Mutating a minibinder against peptide deformylase

The surface of peptide deformylase considered here is made largely of glycine-rich loops, flanked by strands and helices that mix hydrophobic and charged side chains. The binder is a helical miniprotein of 63 residues. All structures and binding effects below are computed rather than measured, and may be mistaken.

Target sequence: MAIRQIRVVPDPVLRTACEPVETITPAVHQLVTDLLDTVNDPGRAGLSANQIGVSLRVFSYNIGGKLGYVINPIIVETSGEQYGEEGCLSVPNLWYPTRRADYAKVKGINLQGKEITLEGKGLMGRMLQHECDHLDGHVYLDRLEKDARRQAMRQLRSR

Starting binder: QKLEDFERYFGDFIKKLMKKYGVDEYFALHILKYLAKEYNKGKIKSYEEIKKELEYYFRHIQF

Predicted starting complex, target first:
């Protein structure tokens, strides 16, 4: 069991697209364990591998106290819209309204190499989009409108 | 105290927070369940403290 240190902006690992998992090794099992342990907090809804320094396409989630994970996730469907507060473990102490699709559907695999599907609206939909963005080397600030992004960057510089 | 007691007491307040912050009932019940456990352990001392913590978590969801 390991609760891992969260990497924060401007750590370059957050801006590098993660590599797919090609083989499910003991290291991948350990990564999933670390992601689940680290996301296991009532205020944490999701966590991508690069947020703990591992550039592999894996994320974990904590929605309603139910923990899970996805390996090699791909968003296959989105619909609707939502606009609400979004924050990121890797952009500490900032929350901004962020526009997302309301519904998202993700396909990936589990540790047995079997296909899994994860989908939902609202918080689930926001989490799926947020974590897939992380795996592509993006942070939610990239989604903010120009004035809000300028304000967010100003606050980051004052740290 | 039982989770149903907390759901009854905080139900209307939670509905207001869900609407204000755009979060679903599944998340809301998860946070309430967590806070109910902390109250029963004595780590949270009052229902007013639970109310403040509810708003904190609804406002500060992290990914």
């Amino acid at each position: 069991m390991a609760i891992r240190q969260i990497r924060v902006v401007p750590d370059p690992v957050l801006r590098t697209a993660c590599e797919p998992v090609e083989t499910i090794t003991p290291a991948v099992h350990q990564l999933v364990t670390d992601l689940l342990d680290t996301v296991n907090d009532p205020g944490r809804a999701g966590l991508s591998a690069n947020q703990i320094g591992v550039s592999l396409r894996v994320f974990s989630y904590n929605i309603g106290g139910k923990l899970g994970y996805v390996i090699n996730p791909i968003i296959v469907e989105t619909s609707g819209e939502q606009y609400g507060e979004e924050g990121c473990l890797s952009v500490p102490n900032l929350w901004y309204p962020t526009r997302r699709a309301d519904y998202a559907k993700v396909k990936g695999i589990n540790l047995q190499g079997k296909e899994i599907t994860l989908e939902g609206k609202g918080l689930m939909g926001r989490m799926l989009q947020h974590e897939c963005d992380h795996l592509d080397g993006h942070v939610y600030l990239d989604r903010l409108e120009k004035d809000a992004r300028r304000q967010a960057m100003r606050q980051l510089r004052s740290r | 105290q039982k989770l149903e007691d907390f759901e009854r007491y905080f139900g209307d307040f939670i509905k207001k927070l869900m609407k204000k912050y755009g979060v679903d009932e599944y998340f809301a019940l998860h946070i309430l369940k967590y806070l109910a456990k902390e109250y029963n352990k004595g780590k949270i001392k009052s229902y007013e403290e639970i109310k403040k913590e509810l708003e904190y978590y609804f406002r500060h969801i992290q990914f």

Every mutation is in the binder, and each mutant is compared with the baseline, the best design so far.

The first mutant changes D to M at position 24, in a loop, and Y to I at position 57, in helix 3. Modelled with the target, it seems about the same as a binder. Neither it nor the starting design docks convincingly, so there are no contacts to interpret. The baseline stays.

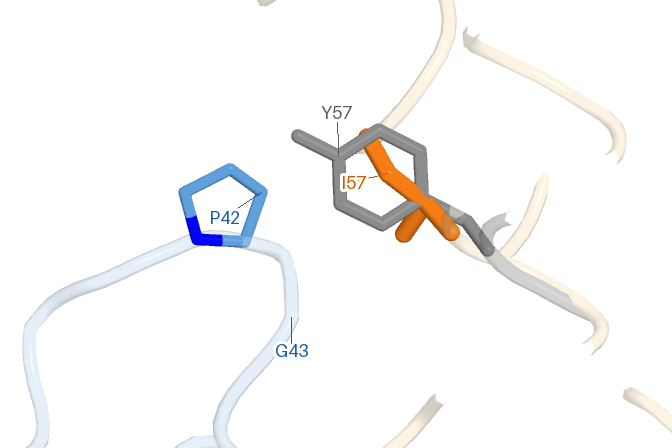
Y to I at position 57 near target P42 and G43, with the old side chain gray, the new one orange and target residues blue. Only one of the repeated predictions is pictured each time, with dashes for its possible hydrogen bonds; the discussion ignores those that don't recur across predictions.

For Y to E at position 26 with H to Y at position 30, both in helix 2, the binding prediction is a large gain. The binder now takes a definite position. E26 touches target G64 and forms a salt bridge with target K66, while Y30 lies against target P42, G64 and G65 and hydrogen-bonds to target N62. Glycines leave backbone exposed, which plausibly suits a flat ring, though either mutation could drive the gain. This becomes the baseline.

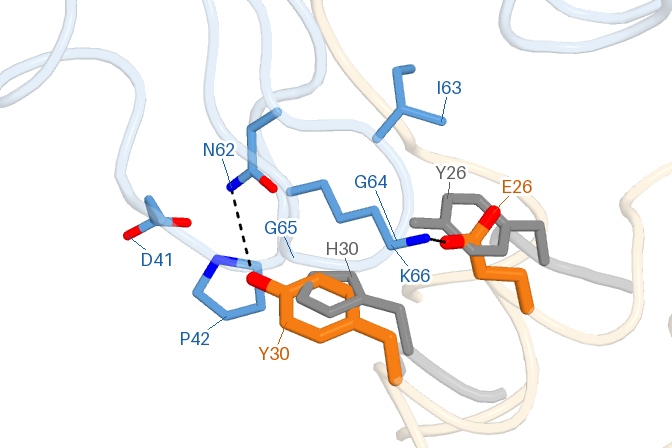
Y to E at position 26 and H to Y at position 30, with target P42, N62, G64, G65 and K66.

Changing Y to F at position 34, in helix 2, and Y to A at position 57 leaves a far weaker predicted binder. Both tyrosines rest on target P42 in the baseline, with Y57 also reaching target G43. The mutant cannot be placed reliably, perhaps because too little remains to cover that proline.

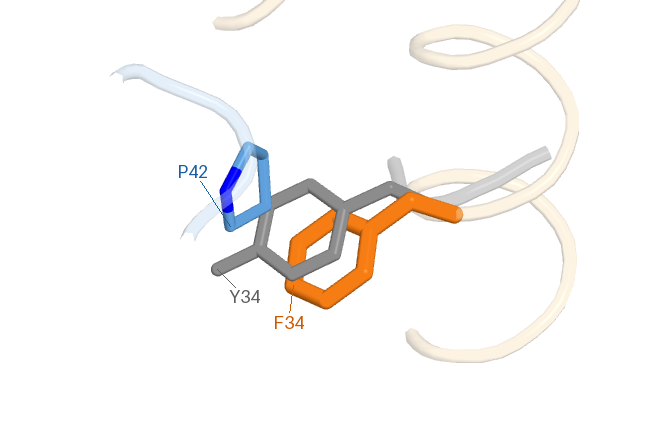
Y to F at position 34, beside target P42.

With F to V at position 27, in helix 2, and Y to R at position 57, predicted affinity holds roughly steady. Valine meets target L123 as phenylalanine does, but arginine only grazes target P42 and G43. Binder E26 and I31 also slip off target G64 and P42, respectively. These losses seem tolerated or offset, and the baseline stays.

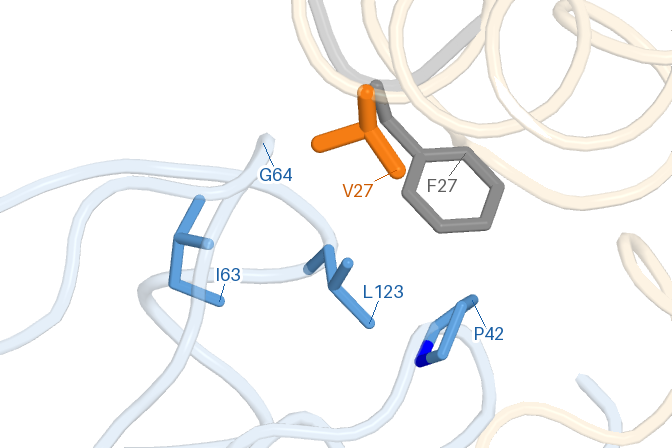
F to V at position 27, with target P42, I63, G64 and L123.

The mutant with E to D at position 26 and F to I at position 63 appears to bind more weakly when modelled. The shorter aspartate loses the salt bridge to target K66. In the binder's tail, isoleucine still meets target E86, L123, R126, M127 and H130, but gives up contact with target A45 and backbone hydrogen bonds to target Q51 and L89. The ring may help seat that backbone.

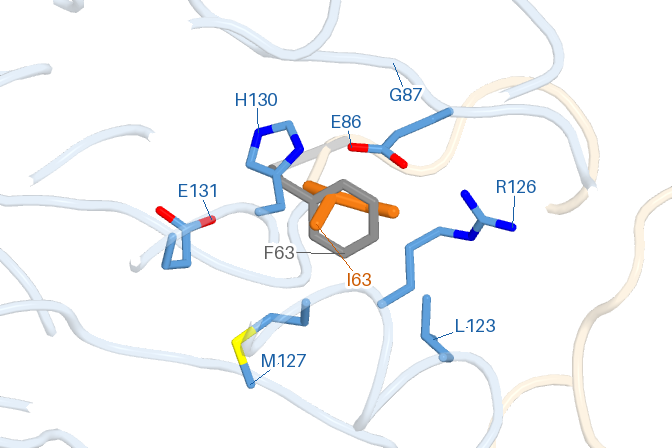
F to I at position 63, with target E86, L123, R126, M127 and H130.

The prediction for E to D at position 26 with F to V at position 27 is a gain in binding. D26 again lacks the salt bridge, so that bond appears dispensable. V27 stays on target L123, binder Q62 picks up target G87, and binder I31 leaves target P42. These contacts do not clearly explain the gain. Both mutations enter the baseline.

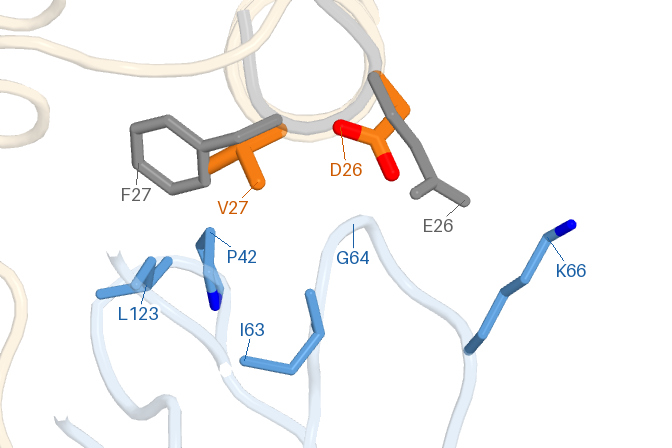
E to D at position 26 and F to V at position 27, with target G64, K66 and L123.

Changing Y to G at position 30 and Q to R at position 62 is expected to make a much weaker binder. No dependable binding arrangement remains. Glycine removes the ring and its hydrogen bond to target N62, and can loosen a helix. Arginine may also fit poorly where glutamine lies against target G87, C88, L89 and W95.

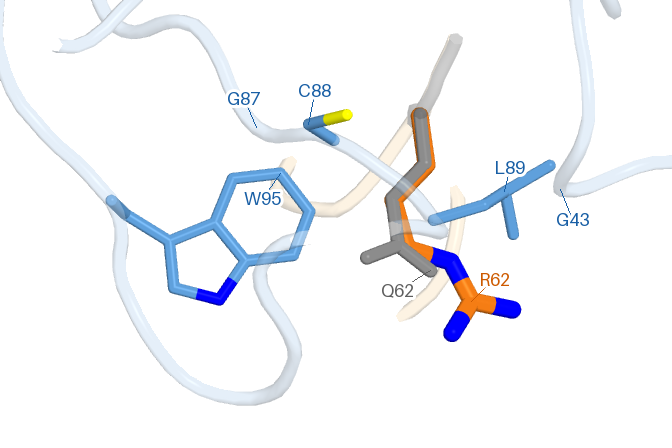
Q to R at position 62, with target G43, G87, C88, L89 and W95.

Under D to F at position 26 and Y to F at position 30, computed affinity falls sharply. The binder's placement becomes uncertain. D26 only brushes target G64 in the baseline, whereas Y30 hydrogen-bonds to target N62, so the missing hydroxyl is a plausible cause. The new bulk at position 26 could also contribute.

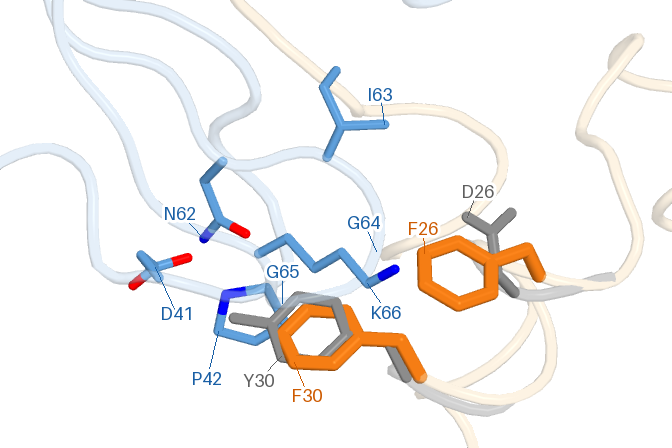
D to F at position 26 and Y to F at position 30, with target P42, N62, G64 and K66.

Modelled in the complex, the mutant with F to Y at position 13, in helix 1, and F to L at position 58, in helix 3, looks a far stronger binder. Neither position touches the target consistently, before or after, but binder I31 returns to target P42. Altered packing within the binder may present helix 2 better. This is the new baseline.

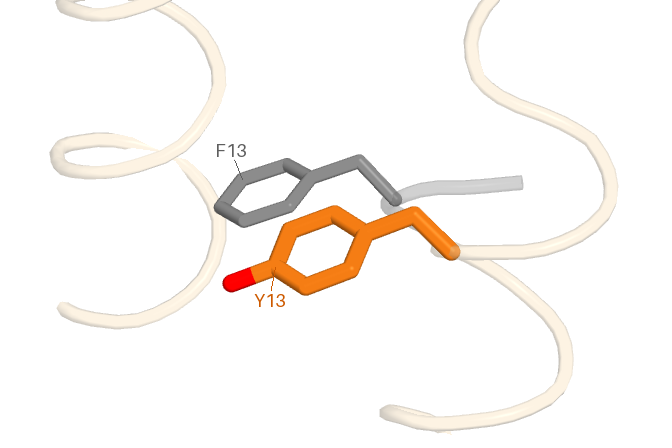
F to Y at position 13, with no target residue near enough to draw.

For Y to R at position 57 with F to A at position 63, the binding prediction is a loss. Position 57 lets go of target P42 and G43. Alanine keeps the backbone hydrogen bonds but no longer reaches target L123, R126 or M127, suggesting that those bonds cannot replace a filled pocket.

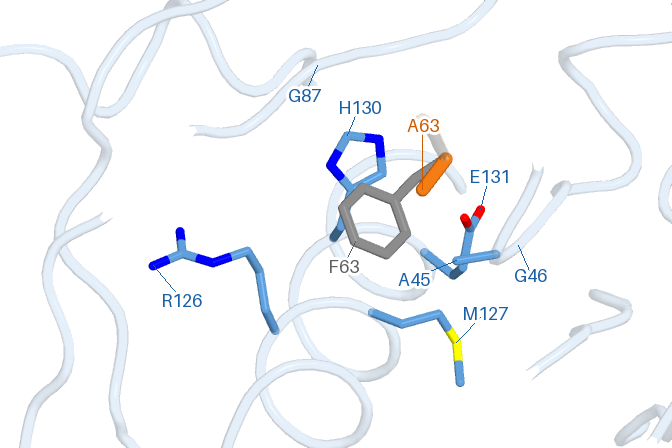
F to A at position 63, with target G46, G87, R126, M127 and H130.

Changing Y to A at position 34 and I to V at position 61 gives a weaker predicted binder. A34 still touches target P42, and V61, in the tail, still touches target A45 and L123. The partners are unchanged, so the loss has no obvious source, though smaller side chains may cover them less fully.

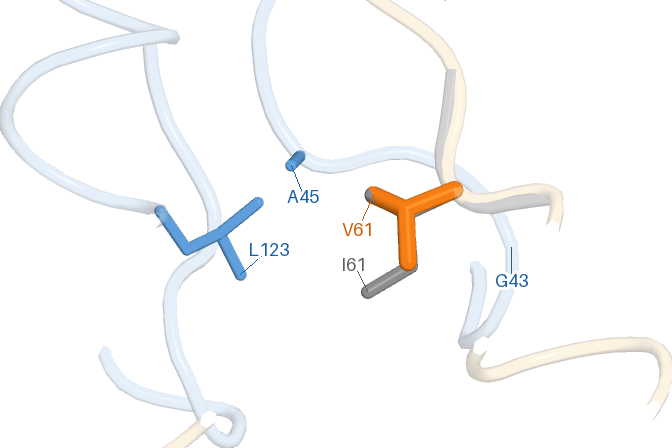
I to V at position 61, with target G43, A45 and L123.

With Y to I at position 56, in helix 3, and Q to M at position 62, expected affinity stays about level. Position 56 loses only a glancing contact with target W95. Methionine, unbranched like glutamine, keeps the contacts with target L89 and W95 and the backbone hydrogen bonds to target G43 and A45, so the side-chain amide seems unnecessary. The baseline stays.

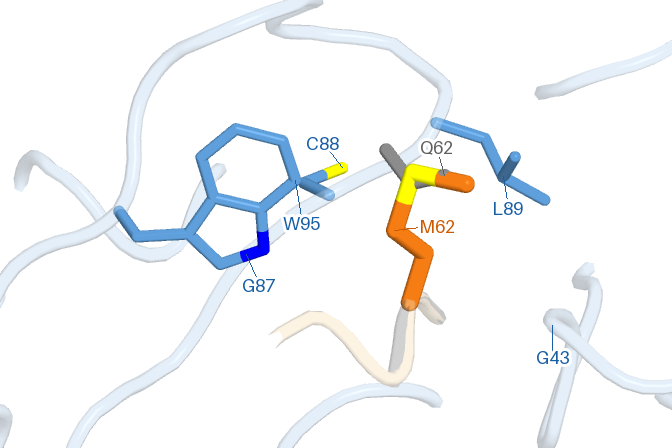
Q to M at position 62, with target G43, L89 and W95.

The mutant with Y to F at position 34 and F to W at position 63 seems a much weaker binder in the model. F34 stays on target P42, although binder I31 leaves it. Tryptophan keeps the pocket contacts and adds target G87. The contacts hardly explain so large a drop, which could reflect crowding in the pocket or the lost hydroxyl.

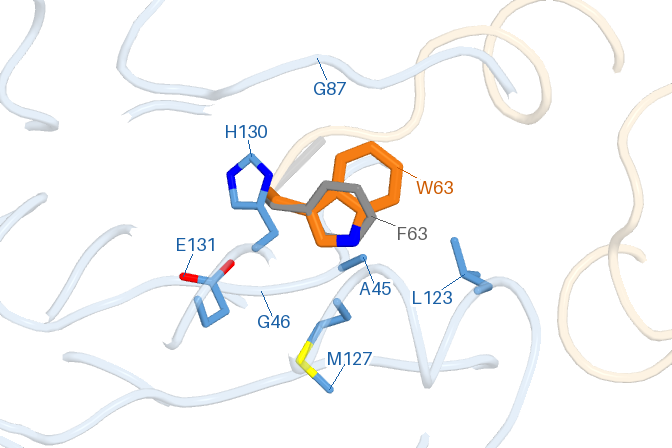
F to W at position 63, with target A45, G87, L123, M127 and H130.

The prediction for I to W at position 31 with Y to L at position 57 is a large loss of binding. In helix 2, W31 stays on target P42 and adds a hydrogen bond to its backbone, but L57 only skims target P42 and G43. Binder Y30 no longer packs against target N62, and binder I61 shifts from target L123 to G43 and R44, suggesting a displaced interface.

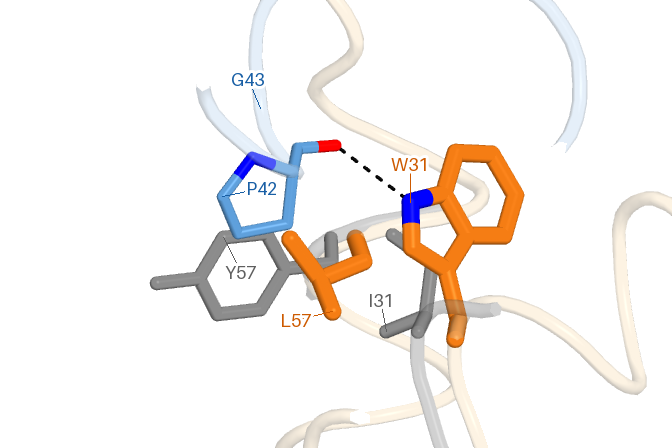
I to W at position 31 and Y to L at position 57, with target P42 and G43.

Changing V to F at position 27 and Y to L at position 30 leaves a far weaker computed binder. It has no trustworthy placement. Since an earlier baseline docks with F27 against target L123, suspicion falls mainly on leucine, which has neither a flat face for the target's glycines nor a hydroxyl for its N62.

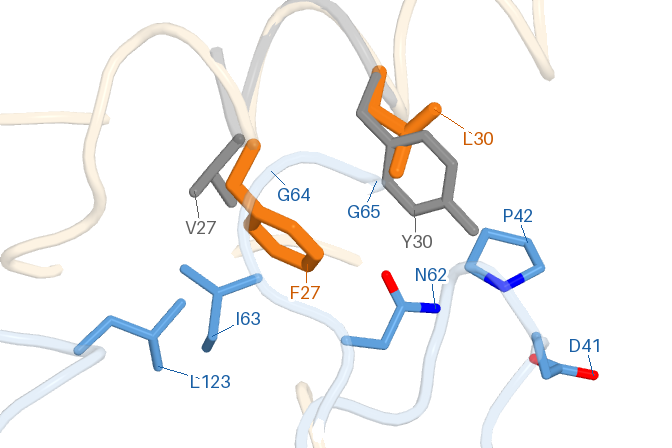
V to F at position 27 and Y to L at position 30, with target P42, N62, G64, G65 and L123.

Under R to L at position 59, in helix 3, and Q to Y at position 62, predicted affinity goes down. Leucine rests on target E85, which arginine only grazes. Tyrosine keeps the backbone bonds and adds target G87, C88 and a hydrogen bond to the backbone of target N93, while binder I31 leaves target P42. That departure, or losing a positive charge beside a glutamate, may outweigh the additions.

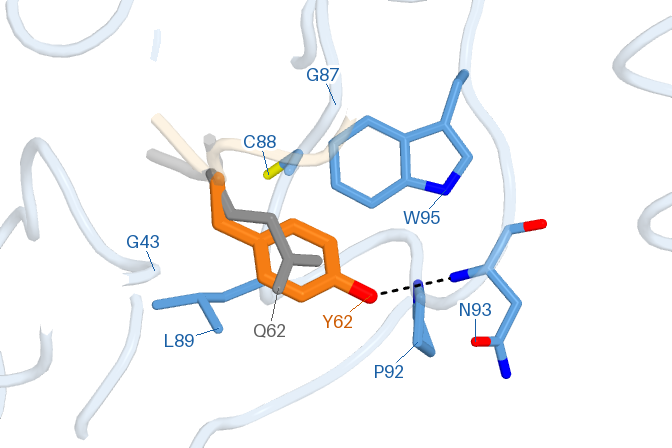
Q to Y at position 62, with target G87, C88, L89, N93 and W95.

With Y to V at both positions 30 and 34, the modelled mutant appears to bind far more weakly. V34 still meets target P42, but V30 retains only target G64, and binder Y57 leaves target P42 and G43. Valine is probably too short to replace Y30, and its branching is unfavorable in helices.

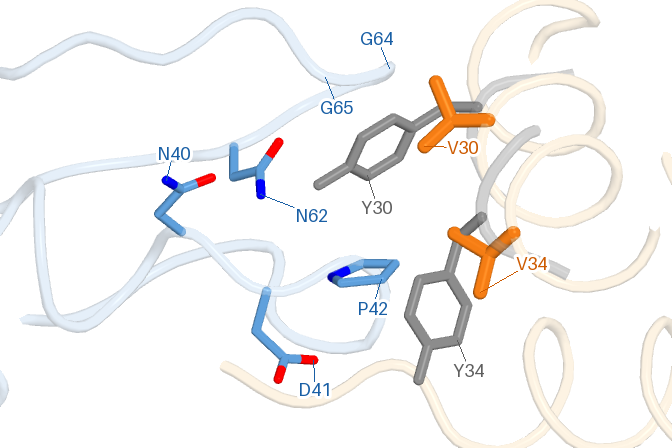
Y to V at positions 30 and 34, with target P42, N62, G64 and G65.

The best design overall, predicted to bind far better than the start, carries F to Y at position 13, Y to D at 26, F to V at 27, H to Y at 30 and F to L at 58.

Final binder: QKLEDFERYFGDYIKKLMKKYGVDEDVALYILKYLAKEYNKGKIKSYEEIKKELEYYLRHIQF

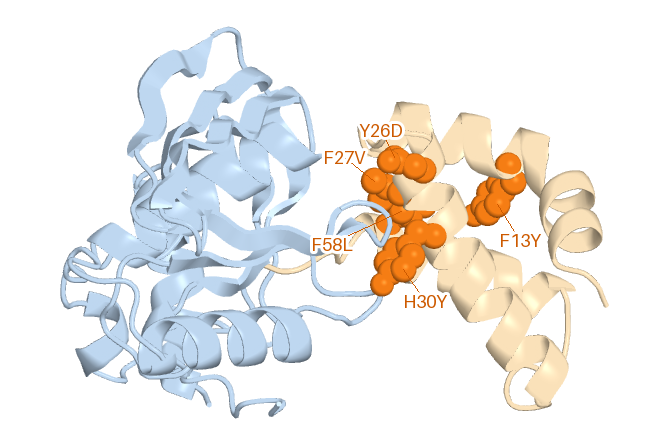
The final complex, with the target pale blue, the binder pale orange and side chains that differ from the start as orange spheres.

The predictions favor a binder that holds this target in two places, although paired mutations make each position's preference an inference. First, binder Y30, I31, Y34 and Y57 surround target P42. Tyrosine at position 30 is the clearest preference, offering a ring to target G64 and G65 and a hydrogen bond to target N62. Tyrosine is also favored at 34, while 57 tolerates arginine in one pairing. Nearby, the small hydrophobic V23 and V27 cover target L123, and position 26 needs no salt bridge.

Second, the binder's tail hydrogen-bonds through its backbone to target G43, A45, Q51, G87 and L89, while its H60 rests on target W95. Here the predictions favor isoleucine at 61, an unbranched glutamine or methionine at 62, and phenylalanine at 63, supported by Y13 and L58 away from the interface. They argue against replacing Y30, shrinking or enlarging F63, and stripping or crowding the side chains around target P42.